# Reading a minibinder's interface with a cupin, mutation by mutation

The target is a cupin from Bacillales, or possibly one domain of it.

Target sequence: MQIVNFGKAAGNEINNYDSILSTYSKIMKTEEPTNIGLIHIEKGGVVGYHQAPVPQLFVVVNGEGWVEGEDKKKVYLKSGEGVFWNKGEGHLSGSDEGLTALVIQSEELKV

The binder has 64 residues and starts from this sequence: GLIYVSSPDGKEIVIEDREDEKGEYTSINVYAYDLDMAELVMNILEQVYRKNGVKRIESEIIKK

Here is the predicted structure of the unmutated complex.
């Protein structure tokens, strides 16, 4: 589980300079099955434990909440913060006050 | 290709492959009532797409 930060100057930025400009990150980016969506977790809600079927990015875009990976360690996230799960990683998410998160899932997804 | 996302709160994300005189590009349009959230969503999408090999992105937030 990799923690990511897209918002506020929290000082934790993803600095990924692996070349993802590979020839096969093609202009036709939609040739890889990609799922993009918004998930809403209501106050006190939980998305039950399951394994990521493909690499998955989960970033809070409104509200706040928490995630757990396979180590069962709760990590709290606020707007602009999120996690990246590798294929097969077990995870759980929830929110005491409610959140909306942007979810991106793709076999070749990199952050 | 076309990626079209809707959510229960009526927000939408439309991602299209397009072409103009400069060549191919990815268009990202975010339709939202909450512009602060839309900016964050668009920023994340641009960064992720760029990390995954997209060189040219044109993006717009469209208030619902």
């Amino acid at each position: 589980m990799q923690i990511v930060n897209f918002g506020k100057a929290a000082g934790n930025e993803i600095n990924n300079y692996d070349s993802i400009l590979s020839t096969y990150s093609k202009i036709m980016k939609t040739e890889e099955p990609t799922n993009i969506g918004l998930i809403h977790i209501e106050k006190g809600g939980v998305v039950g434990y399951h394994q990521a079927p493909v690499p998955q990015l989960f970033v809070v875009v409104n509200g706040e909440g928490w995630v757990e990976g396979e180590d069962k360690k709760k990590v709290y996230l606020k707007s602009g913060e999120g996690v990246f799960w590798n294929k097969g990683e077990g995870h759980l998410s929830g929110s005491d006050e409610g959140l909306t998160a942007l979810v991106i899932q793709s076999e070749e997804l990199k952050v | 290709g076309l990626i079209y996302v809707s959510s229960p709160d009526g927000k939408e994300i439309v991602i299209e492959d397009r072409e103009d005189e400069k060549g191919e590009y990815t268009s990202i349009n975010v339709y939202a009532y909450d512009l602060d959230m839309a900016e964050l969503v668009m920023n994340i999408l641009e960064q992720v797409y760029r990390k995954n090999g997209v060189k040219r992105i044109e993006s717009e937030i469209i208030k619902k």

The site is a largely nonpolar face of the target's strands, including Ile36, Val59, Val61, Leu102 and Ile104, bordered by loops. The binder covers it with a helix and its first strand. Every structure and binding outcome here is predicted from modelled complexes, not measured. Each design is built on the current lead and compared with it.

## Ile44Met and Tyr49Phe

On the binder's helix, Ile44 packs against target Phe6, Val59 and Leu102, and Tyr49 against target Ile36. Does predicted binding go up, go down or stay flat?

Result: Down. No reliable pose emerges, and neither mutation can be blamed individually.

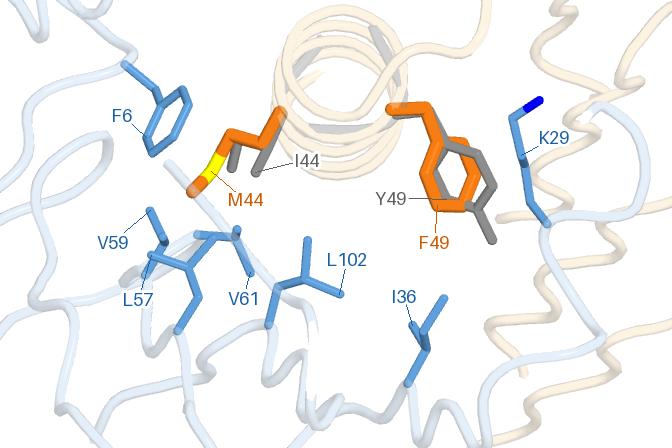
Ile44Met and Tyr49Phe near target Phe6, Ile36 and Leu102, with old side chains gray, new ones orange and target residues blue. Only one of the repeated predictions is pictured each time, with dashes for its possible hydrogen bonds; the text goes by what most predictions agree on, which may be fewer bonds.

## Asn43Asp and Ile44Val

Binder Asn43 has no steady contact, while neighbouring Ile44 meets target Phe6, Val59 and Leu102. What do you predict for complex formation?

Result: It is predicted to be about unaffected, so the lead stays. The pose shifts, Asp43 finds no steady partner, and Val44 keeps isoleucine's contacts, probably because it is similarly branched and nonpolar.

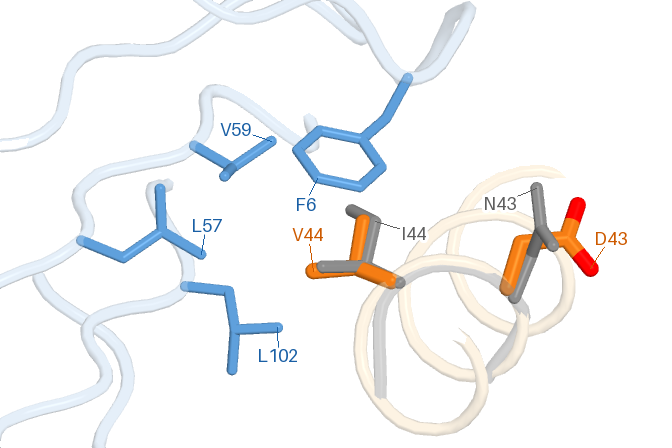
Asn43Asp and Ile44Val with target Phe6, Val59 and Leu102.

## Met37Phe

The binder's helical Met37 rests on target Val61 and Asn62. Would phenylalanine be expected to raise or lower binding?

Result: Raise it, most likely, and this becomes the current lead. Phe37 packs against target Leu38 and Val61, and binder Lys11 now reaches Leu38 too. The ring probably covers this nonpolar patch better.

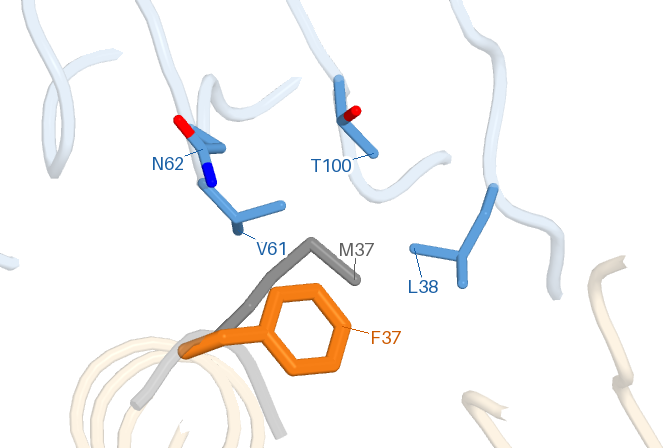
Met37Phe with target Leu38, Val61 and Asn62.

## Asp17Phe and Val54Lys

Asp17, on the binder's second strand, has no steady contact, and its loop residue Val54 touches target Lys26. Is this pair neutral for binding?

Result: No, it is predicted to be very detrimental, with no dependable pose. Lys54 might repel target Lys26, but the mutations are not separated.

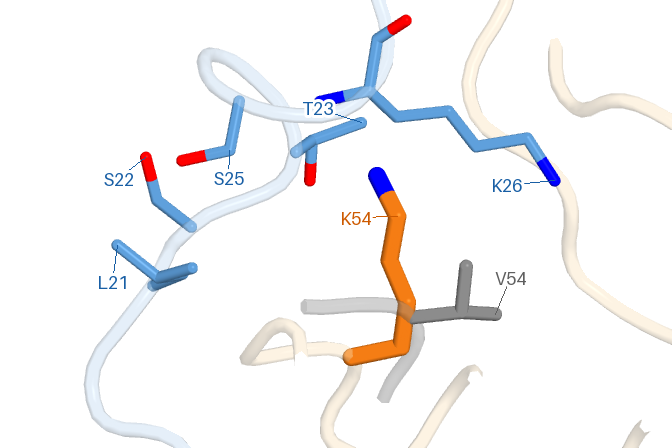
Val54Lys with target Leu21 and Lys26.

## Asn52Thr

On the binder's helix, Asn52 contacts target Leu109 and Lys110 and hydrogen-bonds to the Lys110 backbone. Would threonine make the binder worse or better?

Result: Much worse in the prediction, which settles on no clear pose. The shorter side chain may not reach that backbone.

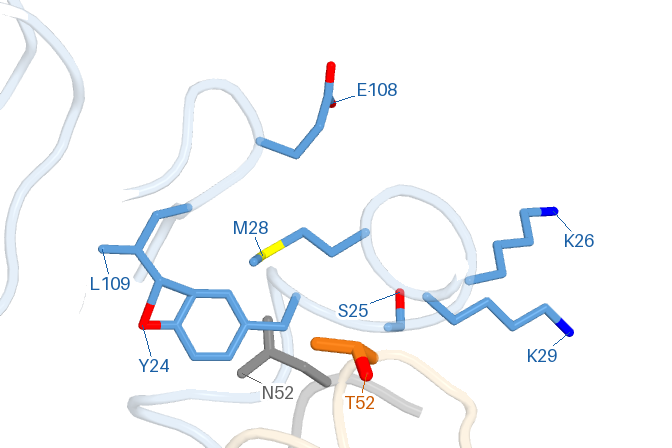
Asn52Thr with target Met28, Glu108 and Leu109.

## Ile15Gln and Phe37Arg

Ile15, on the binder's second strand, grazes target Ile36, while Phe37 covers target Leu38 and Val61. Up, down or flat?

Result: Predicted binding goes far down, and the pose is uncertain. Both mutations replace nonpolar side chains with polar ones, and either could be responsible.

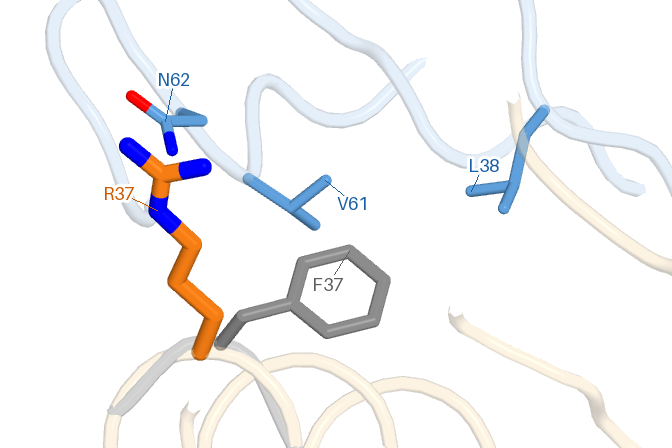
Phe37Arg with target Leu38, Val61 and Asn62.

## Ile3Phe and Asp34Glu

Ile3, on the binder's first strand, lies against target Thr34 and Ile36, and its loop residue Asp34 brushes target Asn62. How should complex formation respond?

Result: It is predicted to be strongly disfavoured, with no trustworthy pose. The ring may crowd the interface, though Glu34 could also contribute.

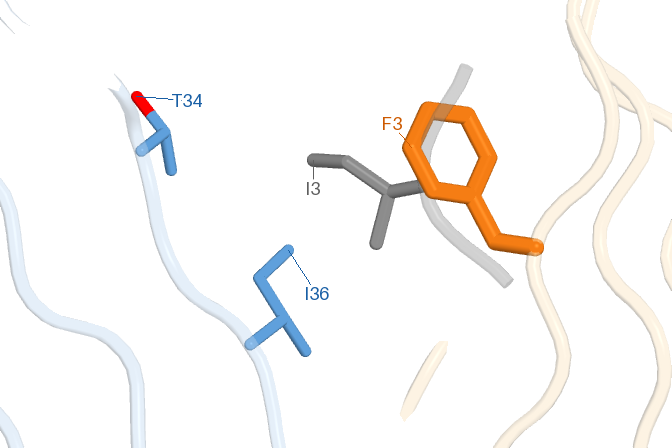
Ile3Phe with target Thr34 and Ile36.

## Leu45Phe

Leu45, in the binder's helix, sits against target Leu102. Would a larger side chain raise or lower expected binding?

Result: Lower it sharply, most likely. No convincing pose forms, suggesting too little room for a ring.

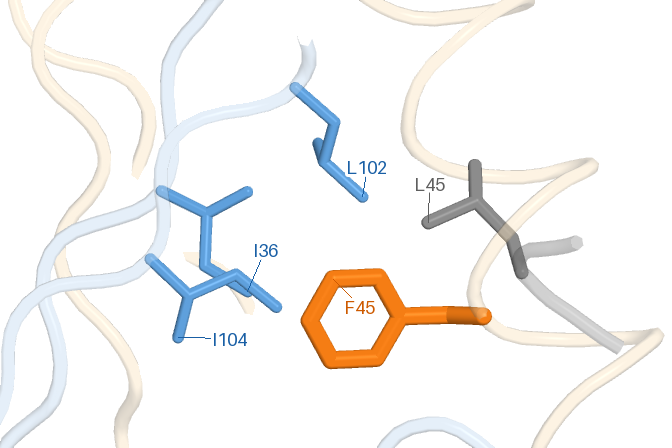
Leu45Phe with target Ile36, Leu102 and Ile104.

## Tyr25Met and Lys55Leu

Tyr25, on the binder's third strand, has no steady contact, and its loop residue Lys55 only skims target Ile20. Are these mutations neutral?

Result: No, they are predicted to be highly detrimental, leaving no reliable pose. Such sparse contacts do not explain the loss.

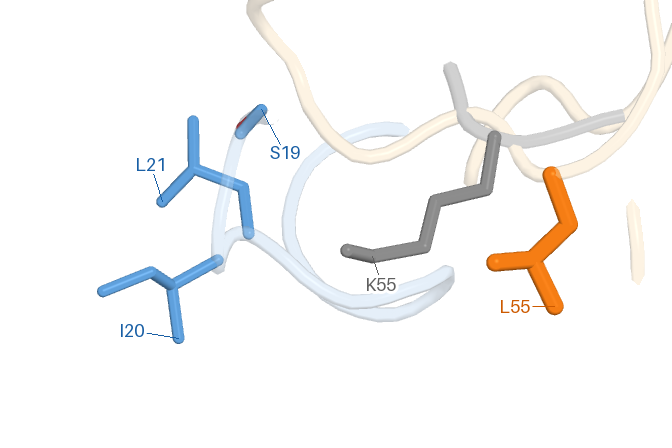
Lys55Leu with target Ser19, Ile20 and Leu21.

## Leu2Tyr and Tyr49Phe

Leu2, on the binder's first strand, lacks a steady partner, and Tyr49 packs against target Ile36. Would this design bind worse or better?

Result: Better, by prediction, and both mutations enter the current lead. In a shifted pose, Tyr2 lightly touches target Tyr24 and Ile27, while Phe49 meets target Met28 as well as Ile36. Losing the hydroxyl may suit these nonpolar neighbours, though this pair alone cannot assign credit.

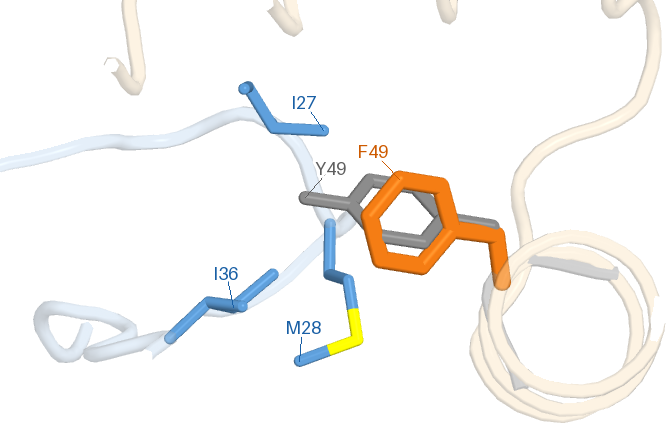
Tyr49Phe with target Ile27, Met28 and Ile36.

## Lys51Leu and Asn52Glu

On the binder's helix, Lys51 lies along target Lys110 and Val111, and Asn52 contacts target Leu109 and bonds to the Lys110 backbone. Does binding go up, go down or stay flat?

Result: Far down in the prediction, with no settled pose. Disturbing the hold on the target's tail is a plausible cause.

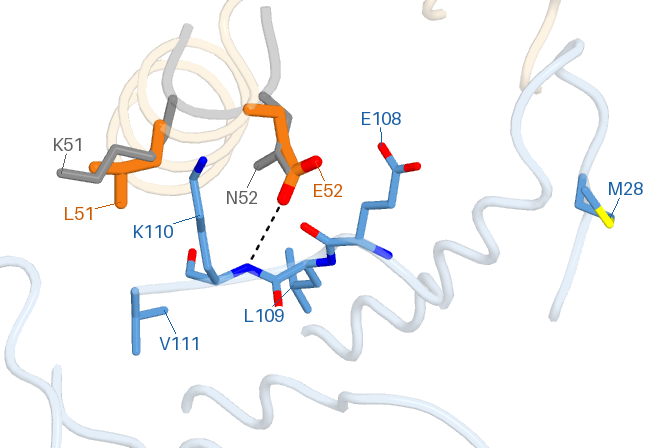
Lys51Leu and Asn52Glu with target Glu108, Leu109, Lys110 and Val111.

## Phe37Glu

Binder Phe37 still covers target Leu38 and Val61. What would glutamate do to complex formation?

Result: Formation is predicted to be disfavoured. The pose shifts, and Glu37 contacts target Val61 and Asn62, hydrogen-bonding to the latter. That bond apparently does not repay the lost packing on Leu38.

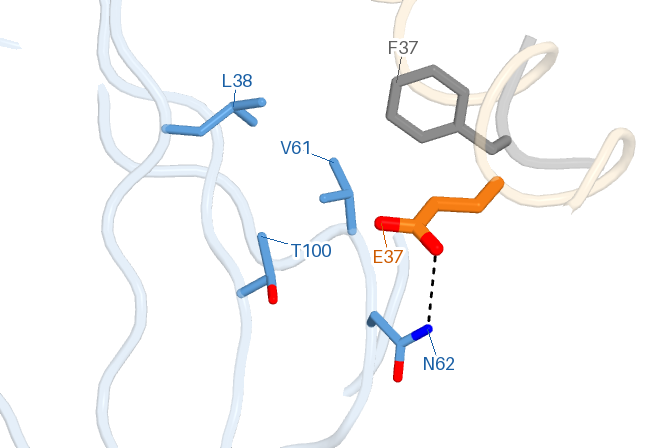
Phe37Glu with target Leu38, Val61 and Asn62.

## Lys11Met and Phe37Glu

Lys11, on the binder's second strand, shares target Leu38 with Phe37, which also touches target Val61. Should this pair raise or lower binding?

Result: Raise it, most likely, and both mutations join the current lead. Met11 packs against Leu38, as binder Ser7 now does, and Glu37 bonds to target Asn62, although binder Val48 loses target Phe6. Since Glu37 alone fares worse, Met11 makes the difference, perhaps by giving Leu38 an uncharged cover.

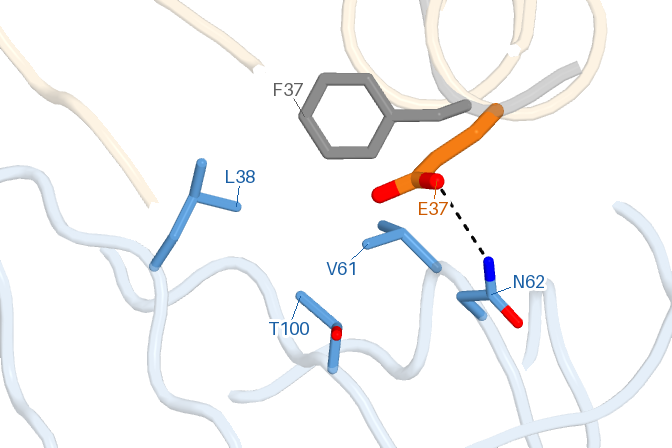
Phe37Glu with target Leu38, Val61 and Asn62.

## Leu40Ile and Ile44Pro

In the binder's helix, Leu40 contacts target Phe6, Val61, Ser79 and Gly80, and Ile44 contacts target Phe6, Val59 and Leu102. Is this change neutral?

Result: No, it is predicted to be severely detrimental, without a dependable pose. Proline probably disrupts the helix, though Ile40 is not tested alone.

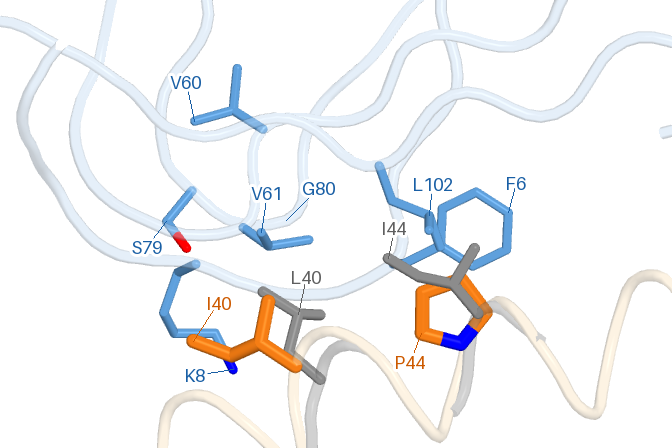
Leu40Ile and Ile44Pro with target Phe6, Val61 and Leu102.

## Phe49Tyr

Binder Phe49 now nestles against target Ile27, Met28 and Ile36. Would restoring the hydroxyl be worse or better?

Result: Predicted binding is much worse. The pose shifts and Tyr49 keeps only Ile36. This isolates position 49 and suggests that its nonpolar surroundings accommodate a hydroxyl poorly.

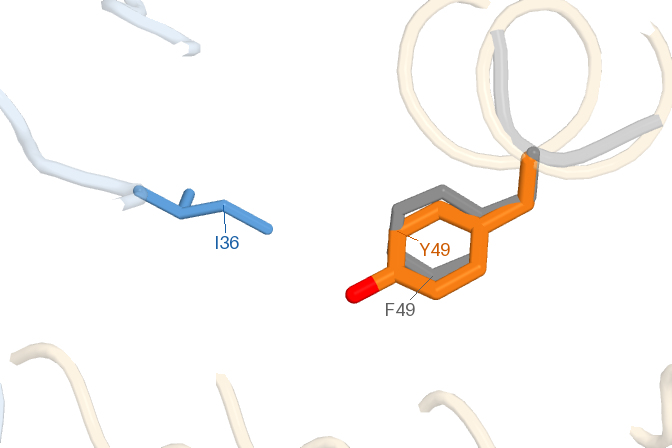
Phe49Tyr with target Ile36.

## Tyr2Ile and Phe49Tyr

Binder Tyr2 just grazes target Ile27, while Phe49 meets target Ile27, Met28 and Ile36. Up, down or flat?

Result: Far down, the prediction says. In a shifted pose, Ile2 has no steady contact and Tyr49 again retains only Ile36. Tyr49 alone already causes a large drop, so little can be concluded about position 2.

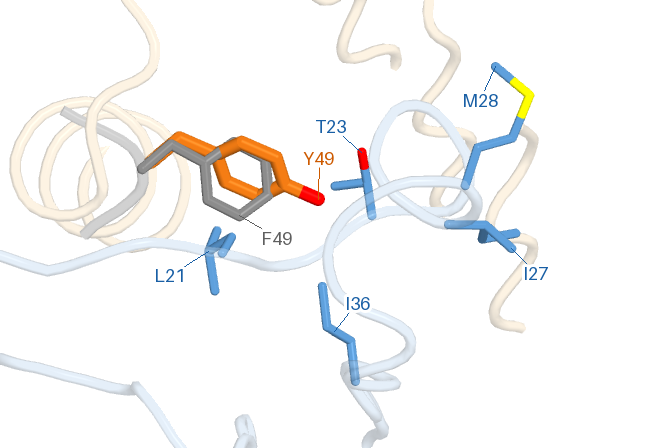
Phe49Tyr with target Ile27, Met28 and Ile36.

## Ile44Val

Binder Ile44 still touches target Phe6, Val59 and Leu102. How does valine alone affect complex formation?

Result: It is predicted to leave it essentially unaffected, and the lead keeps isoleucine. Val44 holds the same partners as the pose shifts, and binder Val48 regains target Phe6. A small repacking seems to absorb the missing carbon.

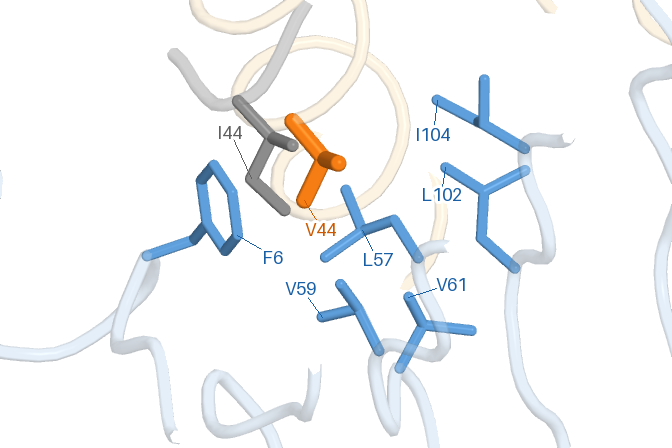
Ile44Val with target Phe6, Val59 and Leu102.

## Asn52Gln

Binder Asn52 packs against target Met28, Leu109 and Lys110 and bonds to the Lys110 backbone. Would a longer amide raise or lower expected binding?

Result: Lower it greatly, most likely. Gln52 keeps the hydrogen bond and its contacts with Met28 and Leu109, but stops packing on Lys110. A close fit may matter here, though the contacts only partly explain so large a drop.

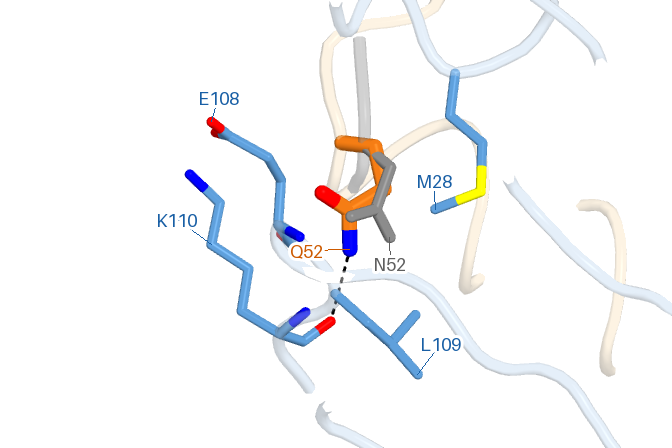
Asn52Gln with target Met28, Leu109 and Lys110.

## Asn52Glu

Binder Asn52 again starts against target Met28, Leu109 and Lys110, with its backbone hydrogen bond. Is glutamate a neutral replacement?

Result: No, it is predicted to be very detrimental. The pose shifts, and Glu52 keeps the bond but loses the packing and sits near target Glu108. Repulsion probably adds to a poor fit, since uncharged threonine and glutamine also fare badly.

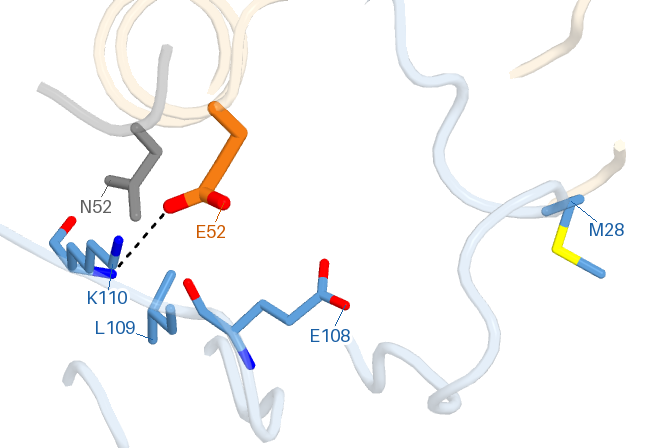
Asn52Glu with target Glu108, Leu109 and Lys110.

## What this target wants from a binder

The best design overall carries Leu2Tyr, Lys11Met, Met37Glu and Tyr49Phe. It is predicted to bind far better than the start, with a confidently modelled interface.

Final sequence: GYIYVSSPDGMEIVIEDREDEKGEYTSINVYAYDLDEAELVMNILEQVFRKNGVKRIESEIIKK

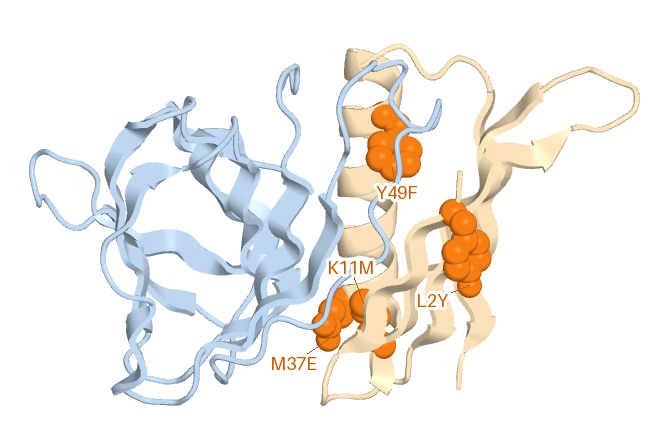
The final complex, with the target pale blue, the binder pale orange and side chains that differ from the start as orange spheres.

The predictions favour a nonpolar helix face, with binder Leu40, Val41, Ile44, Leu45 and Val48 covering target Phe6, Val59, Val61, Leu102 and Ile104. Position 44 accepts isoleucine or valine, while 45 prefers leucine to phenylalanine. Binder Ile3 and Val5 add packing on target Ile36.

They also favour phenylalanine at binder position 49, against target Ile27, Met28 and Ile36, and asparagine at 52, fitted to the target's Lys110 backbone. Target Leu38 appears to want nonpolar cover, either from binder Phe37 or, better, from Met11 with Glu37 bonding to target Asn62.

On the binder, the predictions advise against a ring at 45, a hydroxyl on the ring at 49, threonine, glutamine or glutamate at 52, and Glu37 while Lys11 remains. Proline at 44, arginine at 37 and phenylalanine at 3 are also suspect, though each appears only alongside another mutation.